The binder covered a largely hydrophobic patch on a bacterial DUF1232 domain-containing protein, made of helices and neighboring loops and edged with charged residues.

Target sequence: MSLKVTFEISEQDLRHFRVEMKRARNAVRIGDDADIIAGAQATMDEIARIDVPHFVKDRVEKLAAMVEMISDREWALPRKECTKVLSALAYFGDPDDLIPDHIPGLGFLDDAIMVELVFRELKHDIEAYRDFCTFRESFSQRFAYQDAAAKSRRLEKKRESLHARMLRRKQRDQESAPAKDRHAALW

Starting design, a 64-residue, two-helix minibinder: SRAELERLLAAMNVRMREMDAELDAAYLRAMAGGGEAMQELLRLNGEYREAMYPYNEVKRALEQ

The predicted pose of the binder on its target:
Amino acid sequence: MSLKVTFEISEQDLRHFRVEMKRARNAVRIGDDADIIAGAQATMDEIARIDVPHFVKDRVEKLAAMVEMISDREWALPRKECTKVLSALAYFGDPDDLIPDHIPGLGFLDDAIMVELVFRELKHDIEAYRDFCTFRESFSQRFAYQDAAAKSRRLEKKRESLHARMLRRKQRDQESAPAKDRHAALW
Amino acid sequence: SRAELERLLAAMNVRMREMDAELDAAYLRAMAGGGEAMQELLRLNGEYREAMYPYNEVKRALEQ
Repeated sequence: MSLKVTFEISEQDLRHFRVEMKRARNAVRIGDDADIIAGAQATMDEIARIDVPHFVKDRVEKLAAMVEMISDREWALPRKECTKVLSALAYFGDPDDLIPDHIPGLGFLDDAIMVELVFRELKHDIEAYRDFCTFRESFSQRFAYQDAAAKSRRLEKKRESLHARMLRRKQRDQESAPAKDRHAALW
Repeated sequence: SRAELERLLAAMNVRMREMDAELDAAYLRAMAGGGEAMQELLRLNGEYREAMYPYNEVKRALEQ
């Protein structure tokens, strides 16, 4: 076995990722969010009915969590982050043609890697959203005496605080990241 | 025969679970970095996909 064979296969896979992600980003730019979500949901439902490796199932669960996040109107995730999730969904949403033509060995692996990369890119967003959901779920018990307008204002204030936290943490991570790794990012 | 297919399926289920565990571990190593880890993941993924064809065929034969 040689390093050149390993490198060429890896380079082929990276080129494939870049081409397909560019296609997915373009589909998000011109497409309808609801159609993109529906297509990805259909593929996730199909995967739930077949035998796939656990790493695939785990990534499908992560993708489903991100769909919940971008669909939550009370959370109102900024469009830039929504677009990243939608790009992963557009990449994922081609259920019957996961491996076009002569690219052996990719199958569900491309989709799993794509979802993991997006999940890691949005780790601060996901953490903040989880805290928001926890606050919102406990909210009715703690503030049951307040009317709907007061509840809405408190919920909005918490959302703004968590959005600020997630922005600060993302900026800190960007400032500490090696500059050369930005070319490996899908964005 | 149905009994032979059921025995075969039981053995295939054991093998598929073993391959799944190997693949999951390889996935985690590949996501932590390293080109050799990625190559192992690609190899194991290919082996899993090749095993899926006869596995699904036996399952389909038992569902008739």

Binder helix 1 lay across target P53, H54 and F55 and reached I113 and R120, while helix 2 covered L109 and D51. All structures and binding changes here were computed, and none was checked by experiment. Each design was built on the baseline, meaning the best design so far.

## Design 1: D20Q

Binder D20 sat against target P53 and H54, hydrogen bonding to both the backbone and side chain of H54. With D20Q, the binder was predicted to grip worse. No reliable pose emerged, but glutamine is longer and neutral, so it probably fit that hydrogen-bonding site less well.

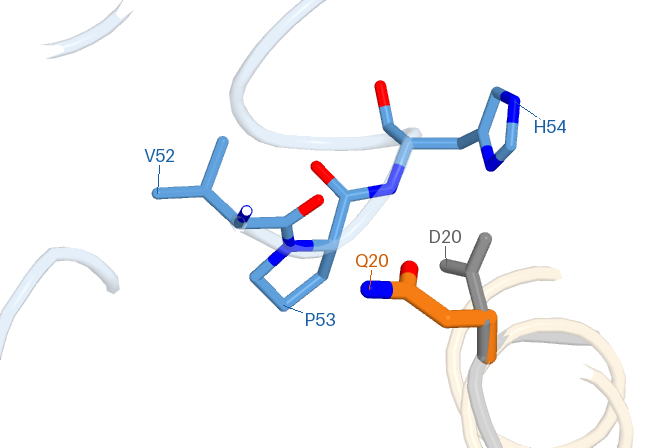
D20Q overlaid on the earlier pose, with the old side chain gray, the new one orange and target V52, P53 and H54 blue. Dashes in these pictures mark polar contacts in a single prediction; the text counts only contacts that most of the models share.

## Design 2: N45W+R49H

On helix 2, N45 touched target L109, and R49 grazed the loop around G105. Honestly, this mutant looked like a step backward in the prediction. Its placement was uncertain. Tryptophan may have crowded the loop, though neither edit was tried alone.

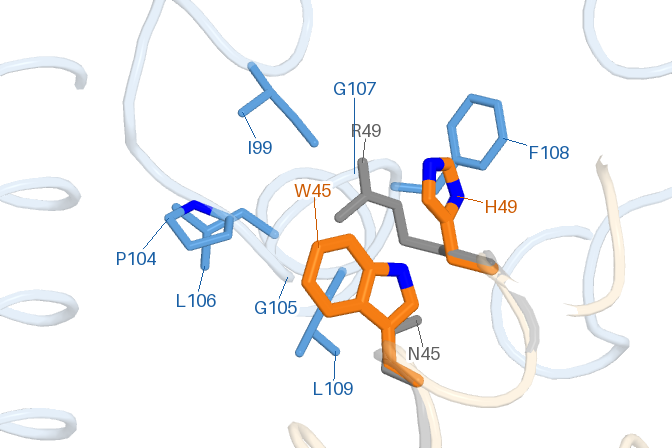
N45W+R49H overlaid on the earlier pose, near target I99 and P104 through L109.

## Design 3: L41Q

Binder L41 rested on target L109. On a quick computational pass, L41Q seemed to hurt binding. No clear pose came back, but a polar amide is probably a poor partner for leucine.

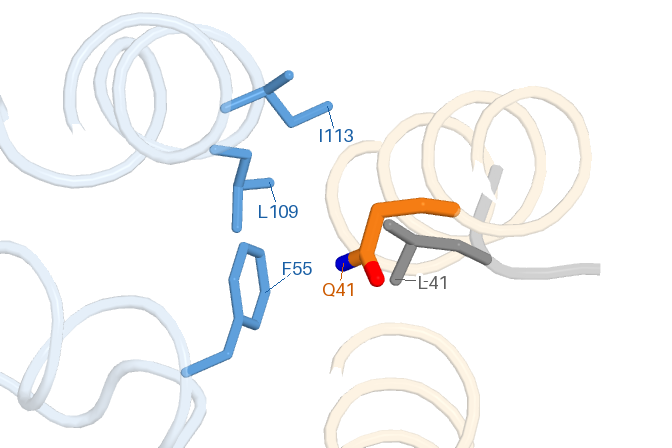
L41Q beside target F55, L109 and I113.

## Design 4: Y27M

Y27, on helix 1, lay against target F55 and R59 and hydrogen bonded to R59 and the A112 backbone. As for Y27M, the modelled binder ended up binding worse. Its contacts were unresolved, though this site may prefer a broad ring to a flexible chain.

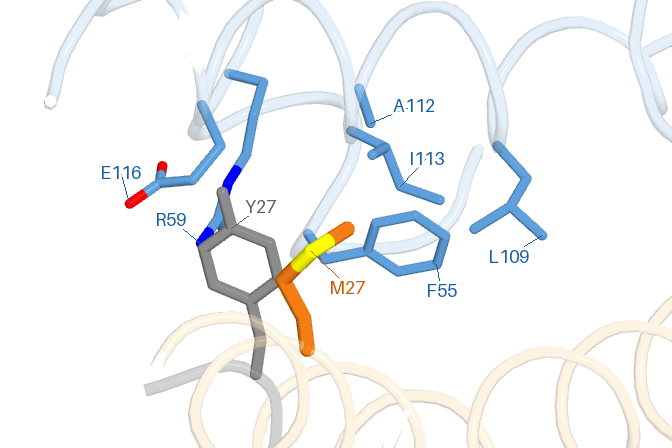
Y27M among target F55, R59, A112 and I113.

## Design 5: D20W

This edit again replaced the aspartate bonded to target H54. Relative to the baseline, D20W weakened the predicted interaction. The binder could not be placed reliably, and a bulky indole presumably could not replace a small hydrogen-bond acceptor.

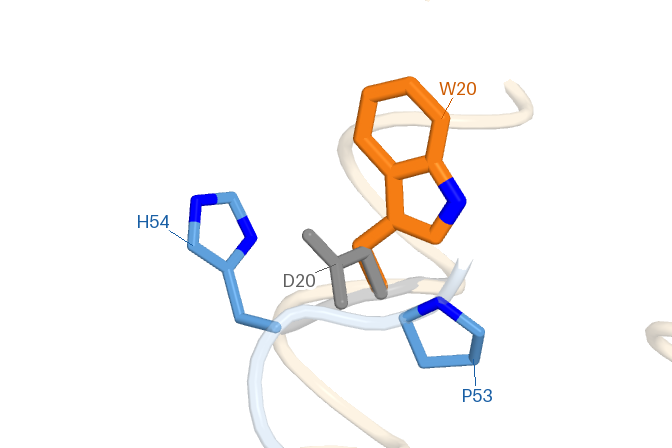
D20W overlaid on the earlier pose, beside target P53 and H54.

## Design 6: D20Q+M31I

Binder D20 held target H54, while M31 touched I113 and bonded to R120 through its own backbone. With both edits, the computed grip was worse and the pose uncertain. D20Q had already hurt alone, so this said little about isoleucine.

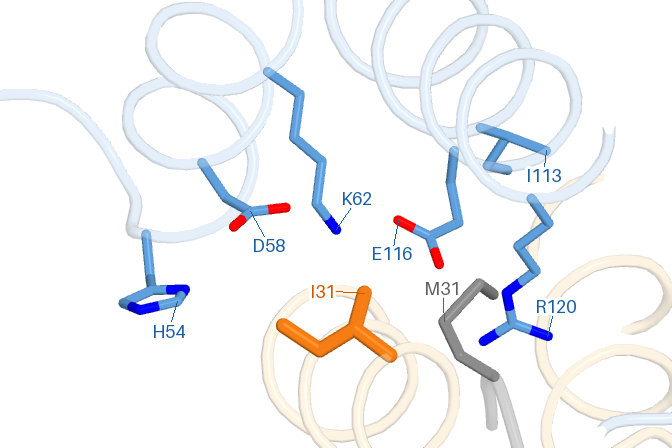
M31I near target I113, E116 and R120.

## Design 7: A21R

A21, on helix 1, had no lasting target contact. Honestly, the A21R prediction looked like a wash. Arginine found no steady partner either, which likely explained the result, and the edit was not kept.

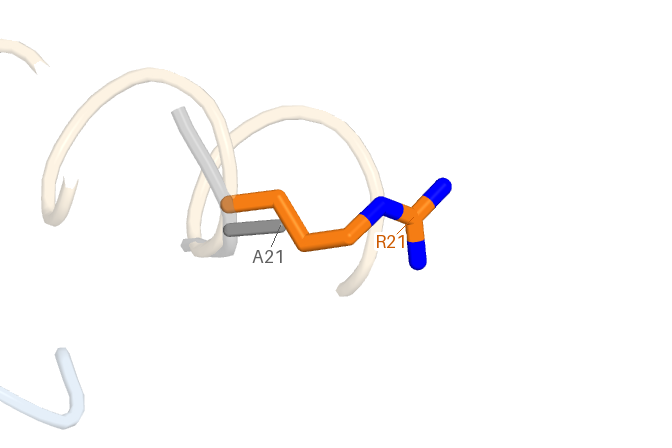
A21R, with no target residue close enough to draw.

## Design 8: L23H+R49T

Binder L23 nestled against target P53 and F55, and R49 skimmed the G105 loop. The pair seemed to hurt predicted binding and gave no dependable pose. Polar histidine may have suited those hydrophobic rings poorly, but R49T could also have contributed.

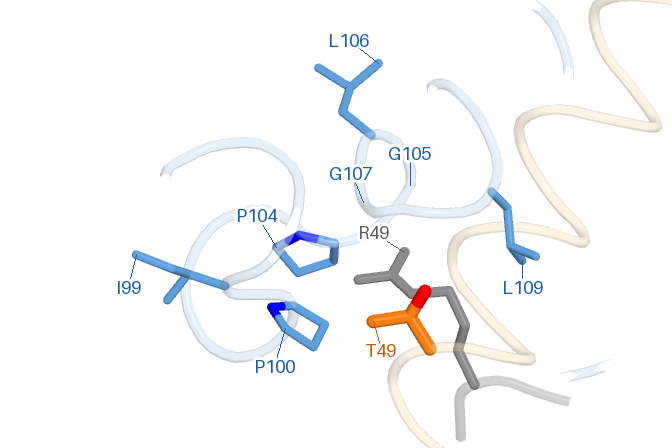
R49T near target I99 and P104 through G107.

## Design 9: Y55E

Y55, on helix 2, leaned on target D51. As for Y55E, the binder was expected to bind worse. The geometry stayed unclear, but repulsion between neighboring carboxylates was a plausible cause.

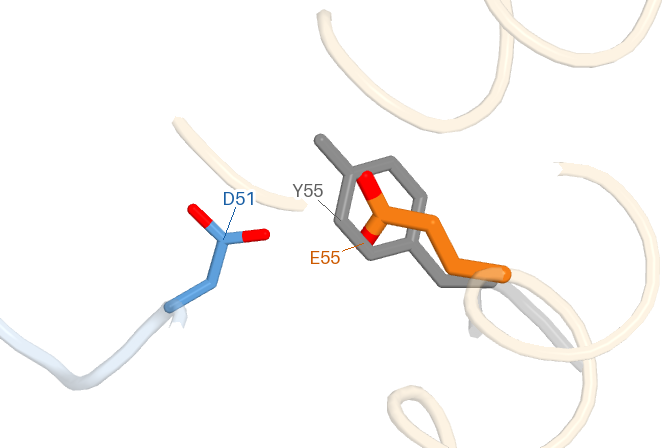
Y55E overlaid on the earlier pose, beside target D51.

## Design 10: L42R+Y55R

Binder L42 only brushed target I9, D13 and L109, while Y55 touched D51. Relative to the baseline, still the starting design, L42R+Y55R strengthened the predicted interaction, and both edits were carried forward.

R42 formed salt bridges with target D13 and D110 and lay against L109, while R55 paired with D51. A like-charge approach between binder D24 and target D58 also disappeared. Matching the acidic rim with positive charge likely helped, though the credit could not be divided.

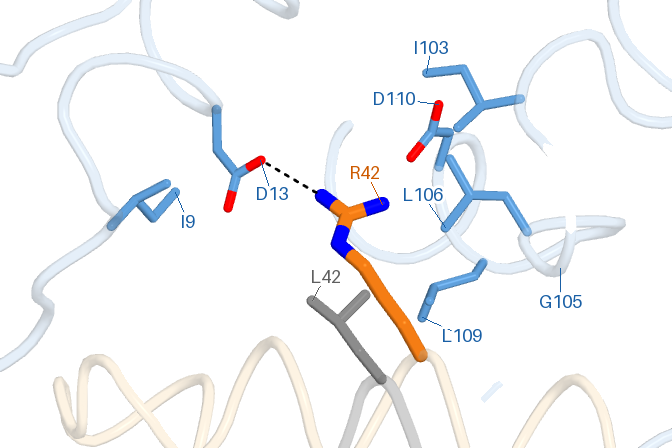
L42R among target D13, L106, L109 and D110.

## Design 11: D20H+R42N

Binder D20 bonded to target H54, and R42 now bridged to D13 and D110. With D20H+R42N, the predicted grip was far worse. No trustworthy pose remained, perhaps because both helices lost a polar anchor at once.

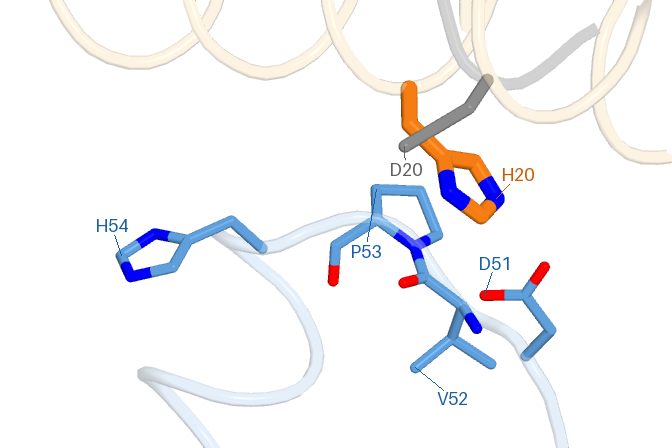
D20H beside target D51 through H54.

## Design 12: L41H+R49E

Binder L41 contacted target L109, and R49 now rested on G107. Honestly, this mutant looked like a big step backward in the modelling. Its pose was unsettled. As with L41Q, polarity beside L109 may have hurt, as may the charge reversal at 49.

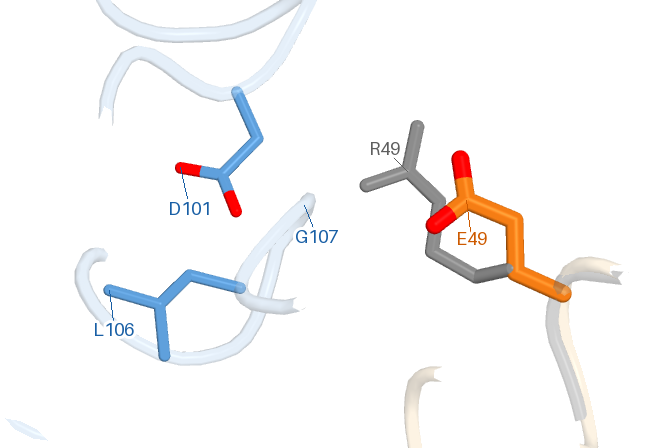
R49E overlaid on the earlier pose, near target D101, L106 and G107.

## Design 13: Y27V+R42S

Binder Y27 engaged target F55 and R59, while R42 reached D13, D110 and L109. Together, the edits seemed to hurt computed binding badly. The new contacts were unknown, but such short side chains probably could not reach the old partners.

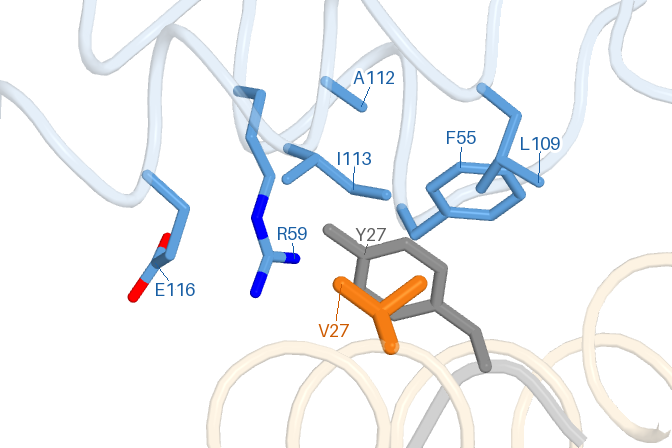
Y27V among target F55, R59, A112 and I113.

## Design 14: L23F+G33T

Binder L23 sat on target P53 and F55, and G33, in the loop between helices, grazed T6 and E8. As for L23F+G33T, predicted binding ended up far worse, with no convincing pose. Phenylalanine might have been too large, or threonine might have strained the turn.

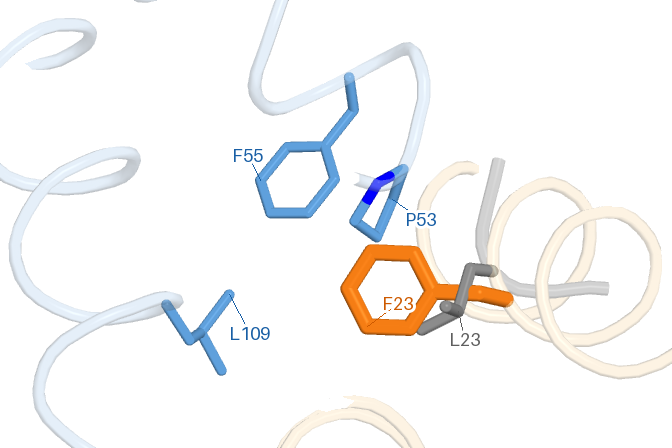
L23F beside target P53, F55 and L109.

## Design 15: D24L

Binder D24 hydrogen bonded to the target F55 backbone. Relative to the baseline, D24L made the modelled interaction weaker. L24 made no steady contact, although binder R49 picked up target G105. Losing the hydrogen bond likely outweighed that gain.

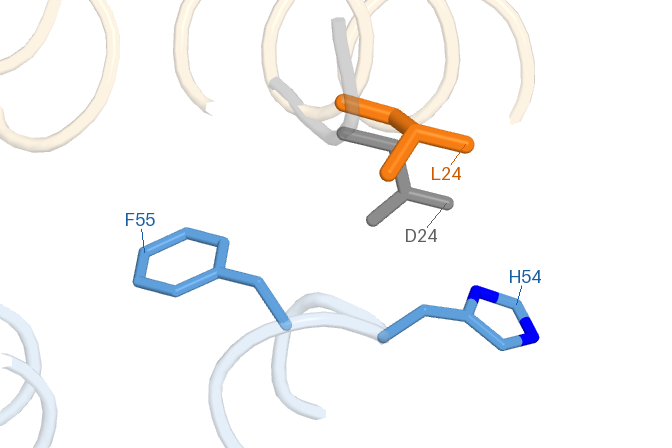
D24L near target H54 and F55.

## Design 16: D20L+M31L

Binder D20 held target H54, while M31 now touched F7 and E116 and kept its backbone bond to R120. With D20L+M31L, the binder was predicted to grip far worse and could not be confidently positioned. Leucine cannot reproduce aspartate's hydrogen bonds, a likely cost, but the share due to M31L was unknown.

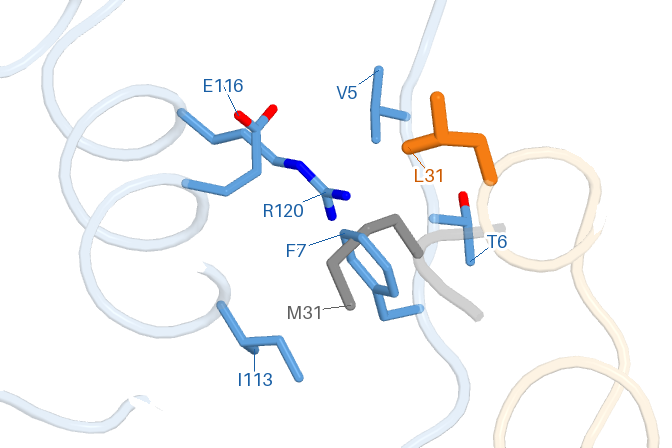
M31L near target F7, I113, E116 and R120.

## Design 17: Y27W

Binder Y27 lay against target F55 and R59, hydrogen bonding to the latter. Honestly, Y27W looked like a large predicted improvement, and it joined the baseline.

W27 lost the hydrogen bond but kept both neighbors and added target L109, A112, I113 and E116. Given the methionine result, filling this mostly hydrophobic site with a broad ring probably mattered more than keeping the hydroxyl.

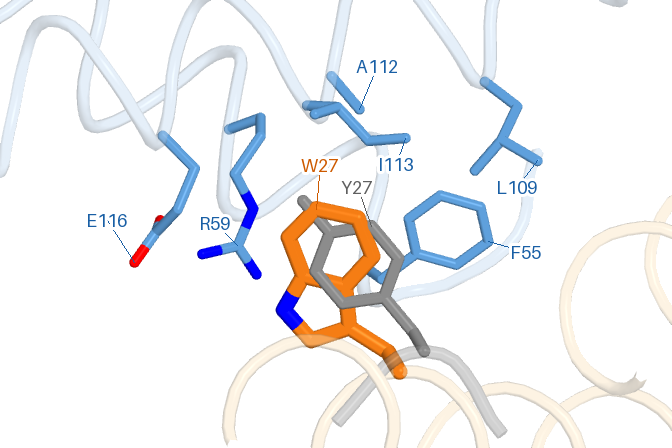
Y27W among target F55, R59, L109, A112, I113 and E116.

## Design 18: L28D+Y48W

Binder L28 had no stable target contact, and Y48, on helix 2, touched target P53. The pair seemed to help predicted binding, and both edits were kept.

W48 spread over target D51, V52 and P53, while D28 remained without a partner. Binder D24 took over from D20 in bonding to the H54 side chain. The wider ring was a plausible cause, but no design isolated it.

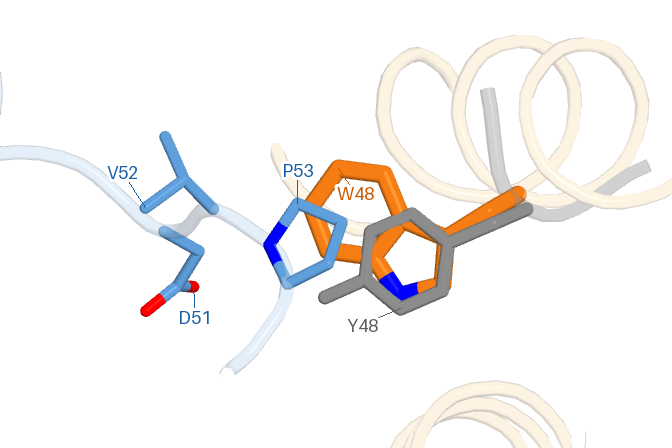
Y48W against target D51, V52 and P53.

## What the predictions favor

The best design carried Y27W+L28D+L42R+Y48W+Y55R and was predicted to bind far better than the start.

Final sequence: SRAELERLLAAMNVRMREMDAELDAAWDRAMAGGGEAMQELRRLNGEWREAMYPRNEVKRALEQ

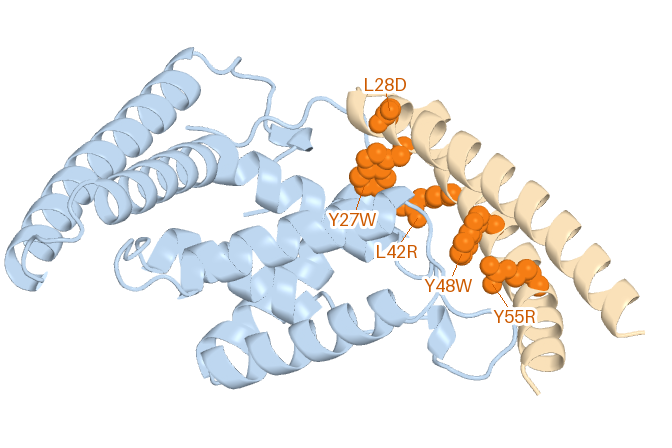
The final complex, with the target pale blue, the binder pale orange and side chains differing from the start as orange spheres.

At the center, the predictions favored hydrophobic coverage: tryptophan at binder 27 between target F55 and I113, leucine at 23 on P53 and F55, and leucine at 41 on L109. Around it, they favored aspartates at 20 and 24 for hydrogen bonding near target H54. Paired edits supported tryptophan at 48 over the P53 loop, and arginines at 42 and 55 facing target D13 and D51.

Single edits argued against replacing D20, a polar residue at 41, methionine at 27, leucine at 24 and an acid facing target D51. Changes to binder L23, M31, G33, N45 and R49 lost only in combinations, so the case for preserving each was less certain. Overall, the modelled target preferred broad rings and leucines on its hydrophobic patch, short acceptors at H54 and positive charge along its acidic rim.